Nanobody design against an Hpt domain from Thiomicrorhabdus

The starting design is a 117-residue nanobody that rests its three CDR loops against a helical surface of the target, an Hpt domain-containing protein from Thiomicrorhabdus. All structures and binding effects here are computed, not measured, and may be mistaken.

Target sequence: MHVDIDNLDMLKDIIGEELTDVLNIYMETTPDIILKLQEAVATQSVSTVESQAHTLKGSAANIGANQLSMISAELEQKAKHSDMDSLPGLLSKIETESKAVELALADYIKTF

Starting nanobody: EVQLVESGGGLVQTGGSLRLSCTASGSIFLFLEMGWYRQVPGTQYELVAGIRVGGSTNYEDSVKGRFTISRDNAKNTLYLQMNSLKPEDTGMYYCAGTDLRTQEESWGQGTQVTVSS

Structure prediction before any mutation:
Amino acid sequence: MHVDIDNLDMLKDIIGEELTDVLNIYMETTPDIILKLQEAVATQSVSTVESQAHTLKGSAANIGANQLSMISAELEQKAKHSDMDSLPGLLSKIETESKAVELALADYIKTF
Amino acid sequence: EVQLVESGGGLVQTGGSLRLSCTASGSIFLFLEMGWYRQVPGTQYELVAGIRVGGSTNYEDSVKGRFTISRDNAKNTLYLQMNSLKPEDTGMYYCAGTDLRTQEESWGQGTQVTVSS
Repeated sequence: MHVDIDNLDMLKDIIGEELTDVLNIYMETTPDIILKLQEAVATQSVSTVESQAHTLKGSAANIGANQLSMISAELEQKAKHSDMDSLPGLLSKIETESKAVELALADYIKTF
Repeated sequence: EVQLVESGGGLVQTGGSLRLSCTASGSIFLFLEMGWYRQVPGTQYELVAGIRVGGSTNYEDSVKGRFTISRDNAKNTLYLQMNSLKPEDTGMYYCAGTDLRTQEESWGQGTQVTVSS
């Protein structure tokens, strides 16, 4: 599963309709993180890859996108250790998974 | 655990402007309802301005039209633009956040704003 629906249902019970605002902000800000990752990988800026991957790891975990969070954690670790050869492949996995996460979140929002 | 760090305070003359910033560490900014508080020594803390996750704002009456709260979710940063400052705006300004999931409050260390006549 791209997003933990039980986790989202629990958050909805706690914070109500404000969860829609949280999810919309996630979807509005995540493309910028991915664009920064794309540029940083292309220019081999490992410090920027590390910091942006760290941010995505946290934000994805917060909304129950556990697979995206795990891939982001791996990208963060490879950037931290300057394993430049691994970065493009992990970025490609993030791009694919992030699109799947956004589709799942858009579908979840329709249930409000 | 979130840490909030304020900056941008200082000394300014009446009628001047300052912009306060508050950067949140950690990845929970998405869930923070945030605000700016101030304290004049010997008084209670008062809410100056608040902003919800969805962007709706509220202001103390004495600052309406002069102060603007905003948040930059991509930078995990809260701002307070303070215009037309008056000596009565002098005080210590604190950034504070409440996690919507837990209702846990976090406060910064504060930044001094001094408005001279």

Numbering is sequential along each chain, with no antibody scheme applied. In CDR1, Ser27 meets the target's Gly58 and Asn62, Leu30 lies against its Ile25, Tyr26 and Ser59, and Phe31 touches its Leu11, Ile15, Val22 and Asn62. In CDR2, Arg52 forms a salt bridge with target Glu18, which also lies near the binder's like-charged Glu33, and Val53 meets target Asp21 and Val22. CDR3 sets Leu100 against target Ile15 and Glu18, and Arg101 against target Leu11. Framework Asn73 touches target Ile25. Each round starts from the best design so far and is compared with it.

Round 1 makes the replacement L32I in CDR1, and the modelled interface improves. Leucine had no consistent contact, whereas isoleucine, which branches closer to the backbone, rests against target Ile15. The nanobody also shifts: its Phe29 settles onto target Val22, Ile25 and Tyr26, while Ser27 leaves target Gly58 and Asn62, and Leu30 leaves target Ile25. The benefit may come as much from this reseating as from the new hydrophobic contact. L32I is carried forward.

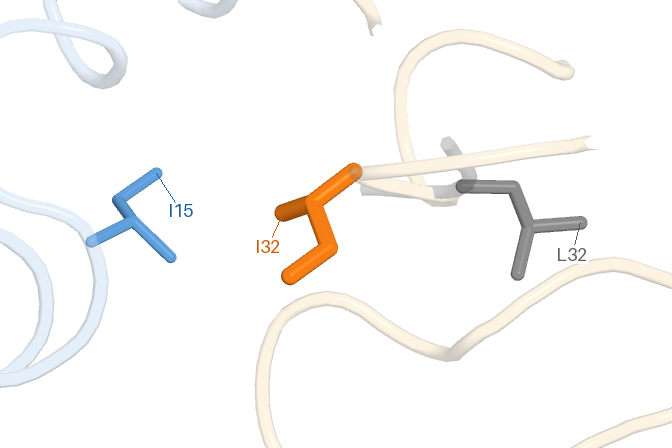
L32I beside target Ile15, with the old side chain in gray, the new one in orange and target residues in blue. Here and below, any dashes link polar atoms that lie close in one sampled model; only those that persist from model to model count as bonds in the text.

Round 2 combines S27N and L30I in CDR1 with R52L in CDR2, and the predicted effect is strongly negative. No reliable pose emerges. Ser27 only grazed the target, but Leu30 lay against target Ser59 and Asn62, and Arg52 paired with target Glu18. Losing that charge pair is a plausible cause, though the replacements cannot be separated. All are dropped.

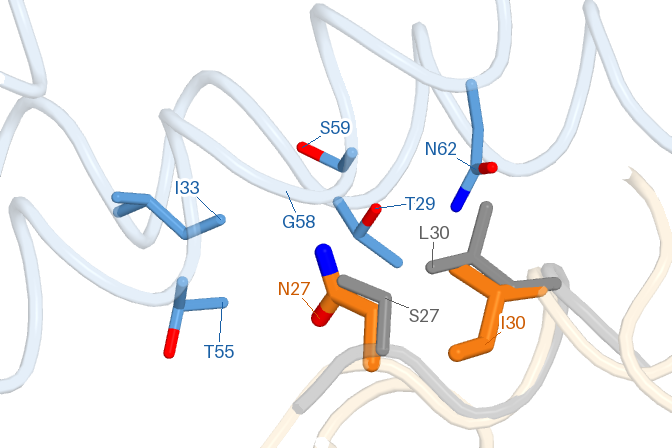
S27N and L30I near target Thr55, Gly58, Ser59 and Asn62.

Round 3 tries S27P and L30Y in CDR1 with R101Y in CDR3, a set predicted to be harmless but no help. Pro27 rests on target Ser59, while Tyr30 keeps only target Asn62. Where Arg101 touched just Asn62, tyrosine meets target Met10 and Leu11 and hydrogen-bonds to Asn7 and the Asn62 backbone. These added contacts bring no net gain, and the set is not kept.

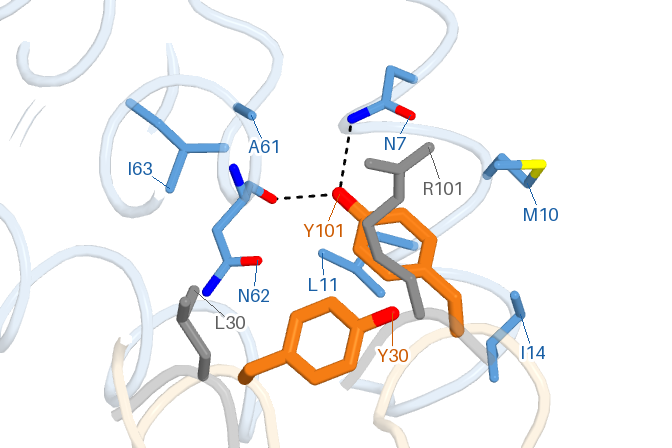
R101Y and L30Y with target Asn7, Met10, Leu11 and Asn62.

With I32M in round 4, the modelled interface deteriorates sharply. The longer, more flexible methionine loses isoleucine's contact with target Ile15. The pose shifts, taking the binder's Phe29 off target Val22, Ile25 and Tyr26 and moving Leu30 onto the first two. This largely undoes round 1, suggesting that isoleucine helps seat the whole loop, and it stays.

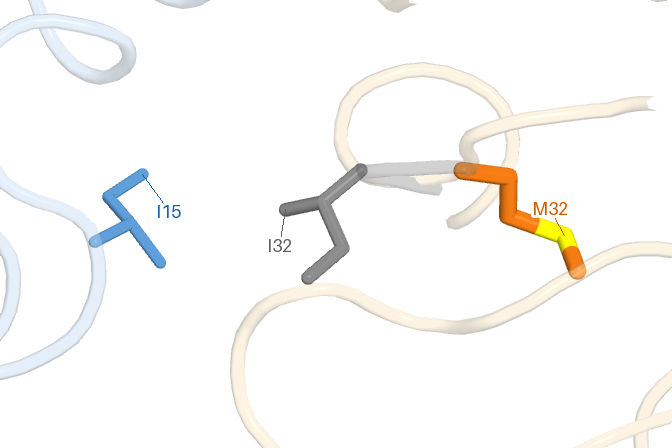
I32M next to target Ile15.

Round 5 tests L30R in CDR1, which is computed to be highly unfavorable. Leucine lay against target Ser59 and Asn62, and with arginine the complex cannot be placed with confidence. Those target residues are polar but uncharged, so a long, positive side chain probably finds no partner to offset its confinement. Leu30 remains.

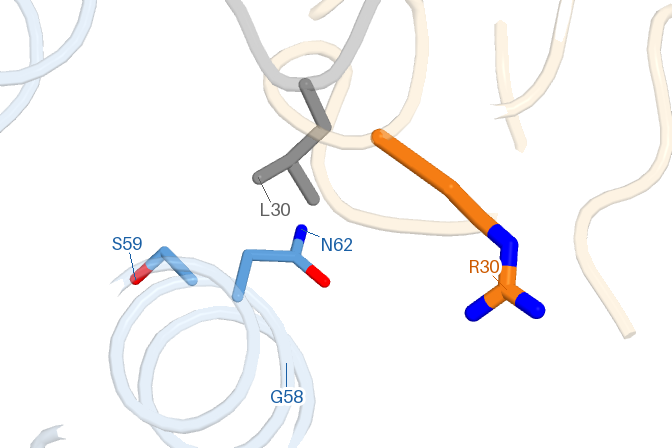
L30R with target Gly58, Ser59 and Asn62.

In round 6, the CDR2 replacement V53H is predicted to be very harmful. Valine fitted against target Glu18 and Val22, while the histidine variant has no dependable pose. A larger, more polar ring may not fit this close to the target helix, and valine is retained.

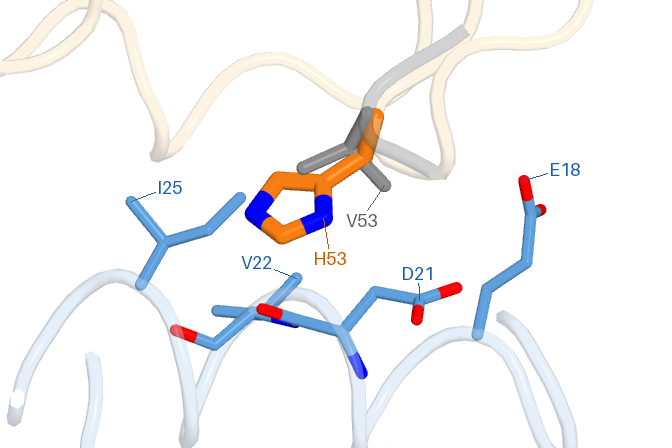
V53H laid onto the earlier design's pose, near target Glu18, Asp21, Val22 and Ile25.

Round 7 introduces F29Y in CDR1, and the design is predicted to bind better. Tyrosine keeps phenylalanine's contacts with target Val22, Ile25 and Tyr26 but gives up Ser59, and the binder's Leu100 now reaches target Ile14. The ring still suits this hydrophobic patch. No hydrogen bond appears for the added hydroxyl, so the gain may reflect a subtle change in seating. F29Y joins the best design so far.

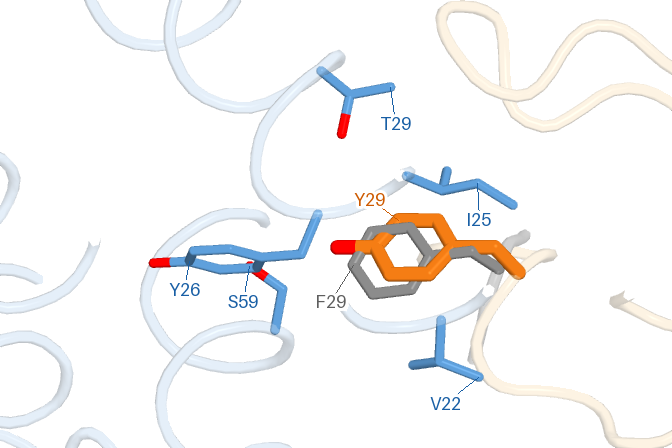
F29Y among target Val22, Ile25, Tyr26, Thr29 and Ser59.

Round 8 makes V53I, with a large negative predicted effect. Isoleucine keeps target Glu18 but trades Val22 for Asp21 and Ile25. The binder's Gly54 loses a backbone hydrogen bond to Glu18, Leu30 leaves target Ser59, and Leu100 leaves target Ile14. New contacts from the binder's Ile32 and Arg101 do not compensate. As with histidine, extra bulk seems to disturb the fit, so Val53 stays.

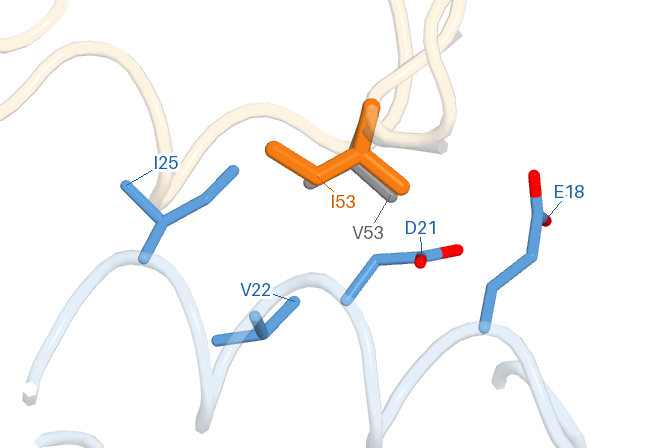
V53I facing target Glu18, Asp21, Val22 and Ile25.

L100F in CDR3, tried in round 9, is predicted to bind much worse. Leucine touched target Leu11, Ile14, Ile15 and Val22, and phenylalanine exchanges Ile14 for Asn62. The binder's Ile32 and Arg101 gain contacts, but Leu30 loses target Ser59 and Gly54 loses its hydrogen bond to target Glu18. A rigid ring may be too broad for this hydrophobic cluster, and it is set aside.

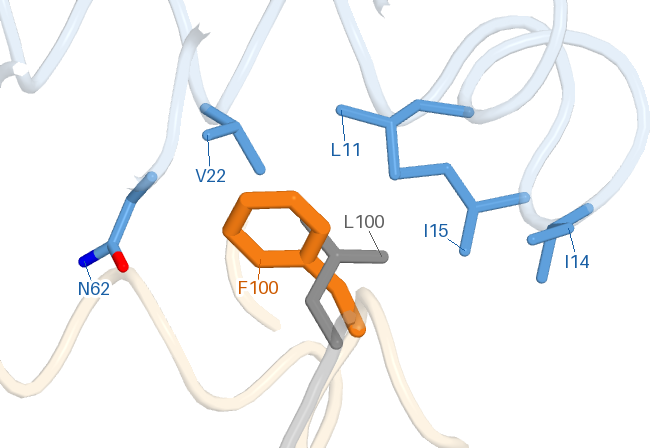
L100F with target Leu11, Ile14, Ile15, Val22 and Asn62.

Round 10 brings together N58K in CDR2 with L100M and Q103L in CDR3, and the result is computed to be favorable. Binder position 58 has no consistent contact before or after. Met100 meets target Leu11, Ile15, Val22 and Asn62, releasing Ile14, which Leu103 now covers where glutamine only brushed it. The binder's Ile32, Val53 and Arg101 add target Glu18, Asp21 and Leu11, respectively, while the Gly54 hydrogen bond is lost.

Methionine touches the same residues that phenylalanine did, so its flexibility or the cover on target Ile14 may make the difference. No single replacement can be credited, and all three are carried forward.

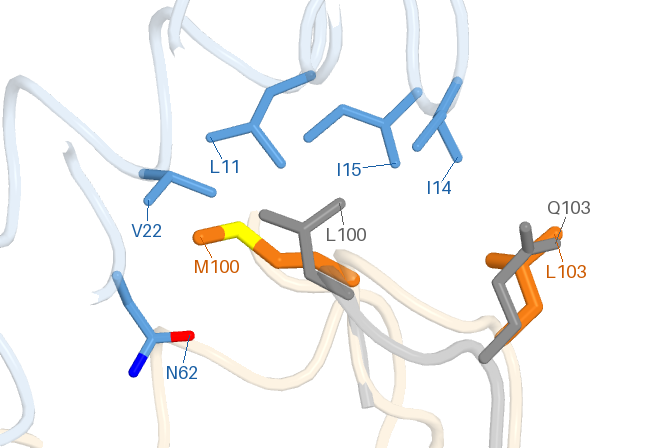
L100M and Q103L against target Leu11, Ile14, Ile15, Val22 and Asn62.

Round 11 makes R52Y, and the modelled interface deteriorates severely. Arginine's salt bridge with target Glu18 is removed, and no trustworthy pose remains. Tyrosine can donate a hydrogen bond but lacks the positive charge, which may also help offset the binder's Glu33. Arg52 is kept.

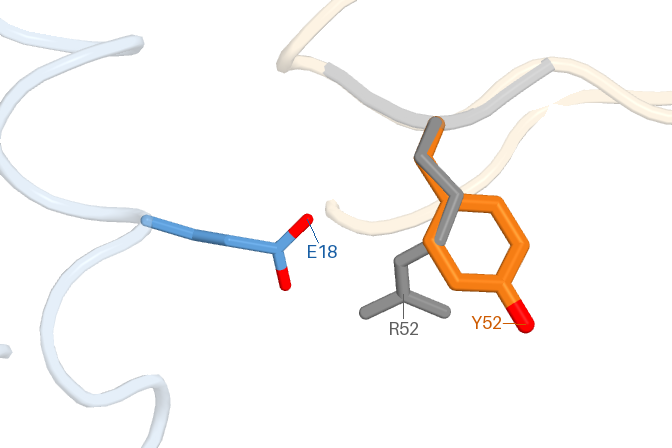
R52Y laid onto the earlier design's pose, beside target Glu18.

In round 12, Y29R is predicted to be strongly harmful. Tyrosine covered target Val22, Ile25 and Tyr26, whereas the arginine variant finds no convincing position on the target. A flexible, charged side chain is probably a poor substitute for a ring on this largely nonpolar surface. The replacement is discarded.

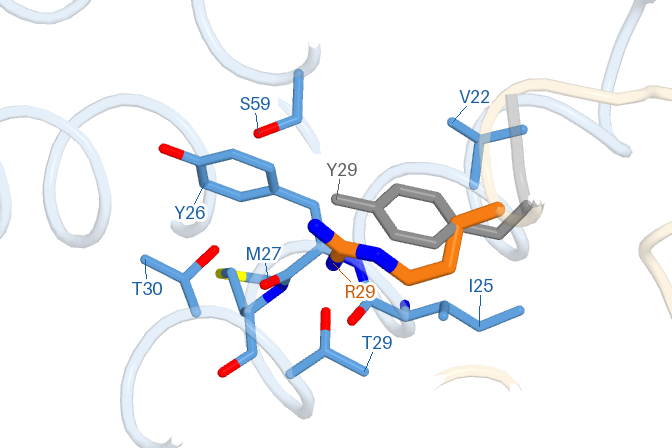
Y29R laid onto the earlier design's pose, near target Val22, Ile25 and Tyr26.

For I32F in round 13, the predicted effect is heavily negative. Phenylalanine still touches target Ile15 but loses isoleucine's contact with Glu18, and the binder's Val53 comes off target Asp21. Hydrophobicity alone is apparently not enough here, and isoleucine's compact, branched shape may be what matters. Ile32 remains.

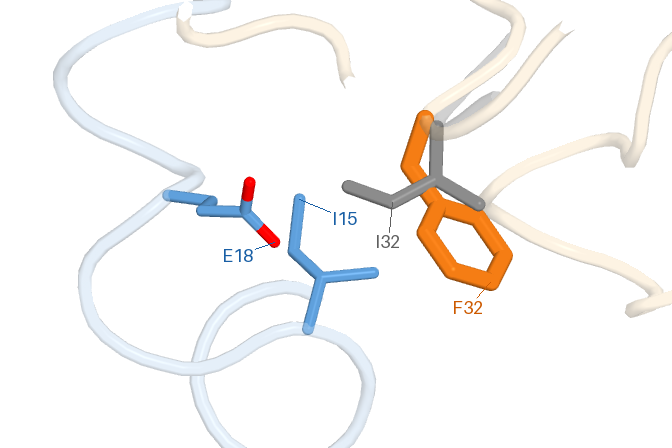
I32F with target Ile15 and Glu18.

Round 14 combines I32M, G54D and R101K, one in each CDR, and is computed to be very unfavorable. There is no credible pose to inspect. Methionine at binder position 32 has already fared badly alone. Aspartate adds negative charge where glycine skimmed the target's acidic Glu18 and Asp21, and lysine may not reproduce arginine's hydrogen bonds to target Asn7 and the Asn62 backbone. Any of these could contribute, and none is kept.

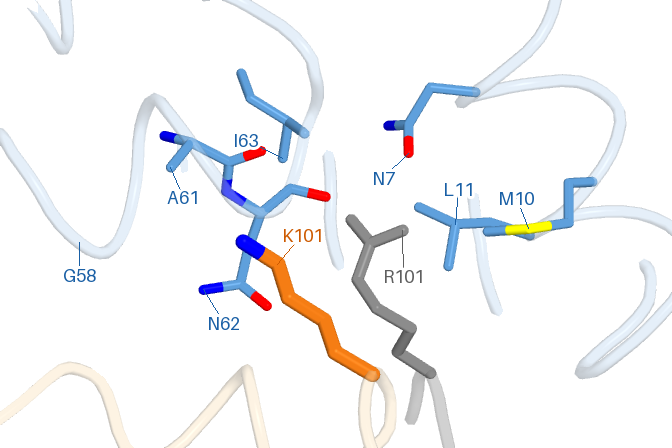
R101K laid onto the earlier design's pose, with target Asn7, Met10, Leu11 and Asn62.

The design with R101L, in round 15, is predicted to bind worse. Leucine preserves the contact with target Leu11 but loses Asn62 and both of arginine's hydrogen bonds, while the binder's Val53 leaves target Asp21. This site seems to reward a long side chain with a hydrogen-bonding tip, which would also fit tyrosine being tolerated within the round 3 set. Arg101 stays.

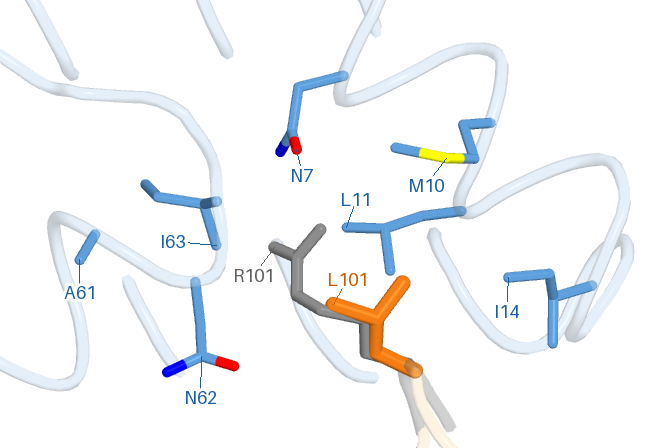
R101L near target Asn7, Met10, Leu11 and Asn62.

Round 16 tries Y29H, and the modelled interface deteriorates greatly. Of tyrosine's partners on the target, histidine holds Ile25 and loses Val22 and Tyr26. The binder's Leu30 also leaves target Ser59, and Met100 leaves target Asn62. The smaller, more polar ring appears unable to span the patch, so tyrosine is retained.

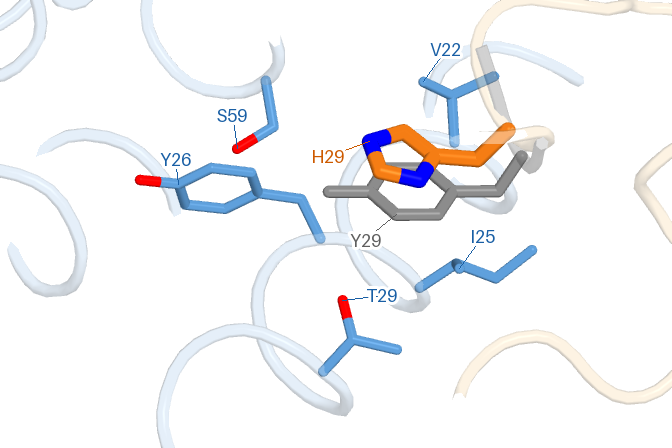
Y29H with target Val22, Ile25, Tyr26, Thr29 and Ser59.

Round 17 applies L30R to the current best design, and it is predicted to be very harmful. This time a pose is available: arginine only grazes target Asn62, where leucine lay against both Ser59 and Asn62. In CDR3, Met100 loses target Asn62 and Leu103 loses target Ile14. The poor local fit seems to loosen a neighboring loop too, and Leu30 stays.

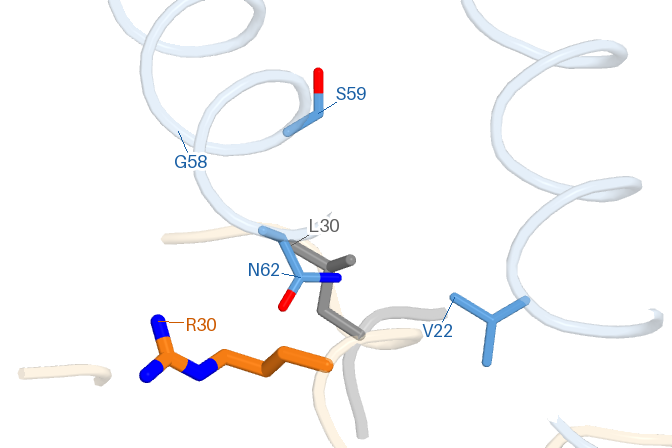
L30R near target Val22, Gly58, Ser59 and Asn62.

R52I, the replacement in round 18, is computed to be strongly unfavorable. Isoleucine has neither the reach nor the charge to pair with target Glu18, and no reliable pose is found. Together with the tyrosine result, this points to the salt bridge as an anchor. Arginine is kept.

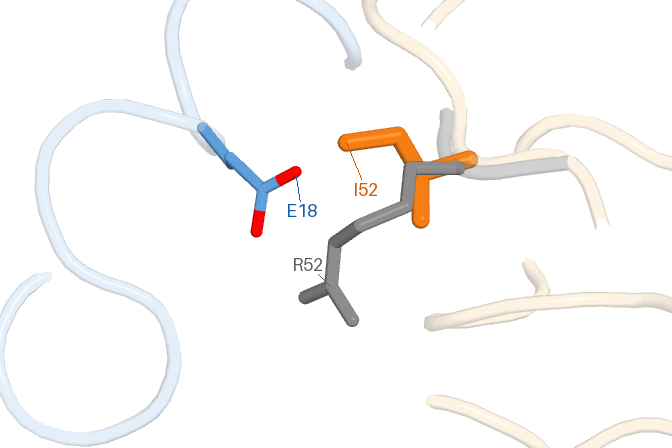
R52I laid onto the earlier design's pose, next to target Glu18.

Round 19 combines I32M in CDR1 with M100I and L103V in CDR3, and the design is predicted to bind far worse. Met32 keeps target Ile15 but loses Glu18, Ile100 no longer reaches target Asn62, and the shorter Val103 hardly meets target Ile14. The binder's Arg101 loses both hydrogen bonds and Val53 leaves target Asp21, although Arg52 and Gly54 gain contacts with target Glu18. The CDR3 replacements cannot be judged apart from I32M, and the set is dropped.

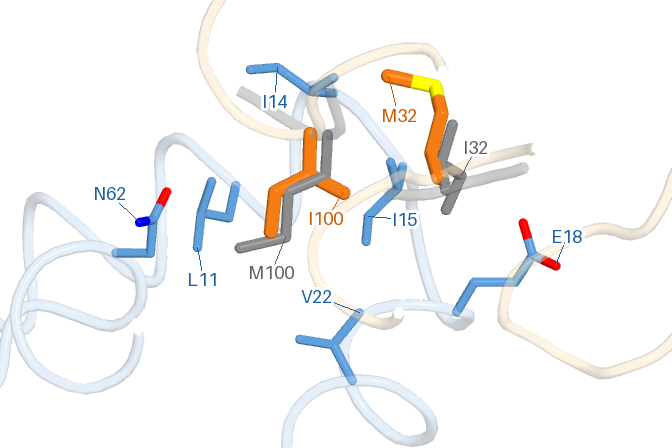
M100I and I32M with target Leu11, Ile14, Ile15, Glu18, Val22 and Asn62.

The overall best design comes from round 10 and carries F29Y, L32I, N58K, L100M and Q103L. It is predicted to bind far better than the starting nanobody, with a confidently modelled interface.

Final nanobody: EVQLVESGGGLVQTGGSLRLSCTASGSIYLFIEMGWYRQVPGTQYELVAGIRVGGSTKYEDSVKGRFTISRDNAKNTLYLQMNSLKPEDTGMYYCAGTDMRTLEESWGQGTQVTVSS

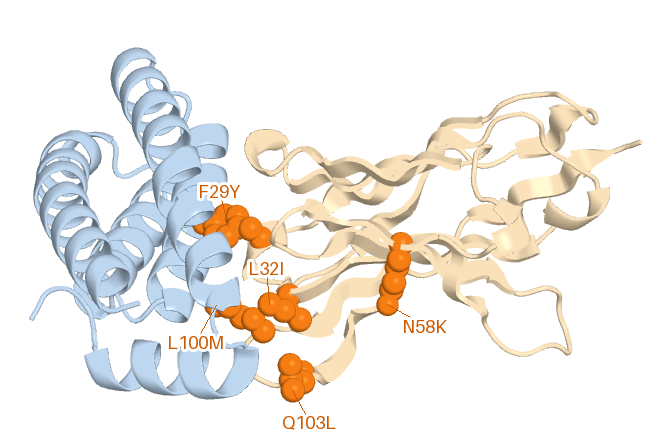
The whole final complex, with the target in pale blue, the binder in pale orange and side chains that differ from the start as orange spheres.

The predictions favor a binder that closely covers the target's hydrophobic helical face and secures it with polar contacts. In CDR1, that means a large aromatic ring at position 29, preferably tyrosine, over target Val22, Ile25 and Tyr26, leucine at 30 against target Ser59 and Asn62, and isoleucine at 32 against target Ile15 and Glu18. In CDR2, they favor arginine at 52 to pair with target Glu18 and a small valine at 53 beside it. In CDR3, they favor a flexible aliphatic side chain at 100 among target Leu11, Ile15 and Val22, and arginine at 101 to hydrogen-bond with target Asn7 and Asn62. Met100 and Leu103, which covers target Ile14, are supported only as a group with Lys58.

The predictions argue against removing the binder's charge at 52, placing arginine at 29 or 30, shrinking the ring at 29, enlarging 53, or using methionine at 32 or phenylalanine at 32 or 100. Added contacts alone are a poor guide on this target, since a side chain that gains a neighbor can cost contacts in the other loops.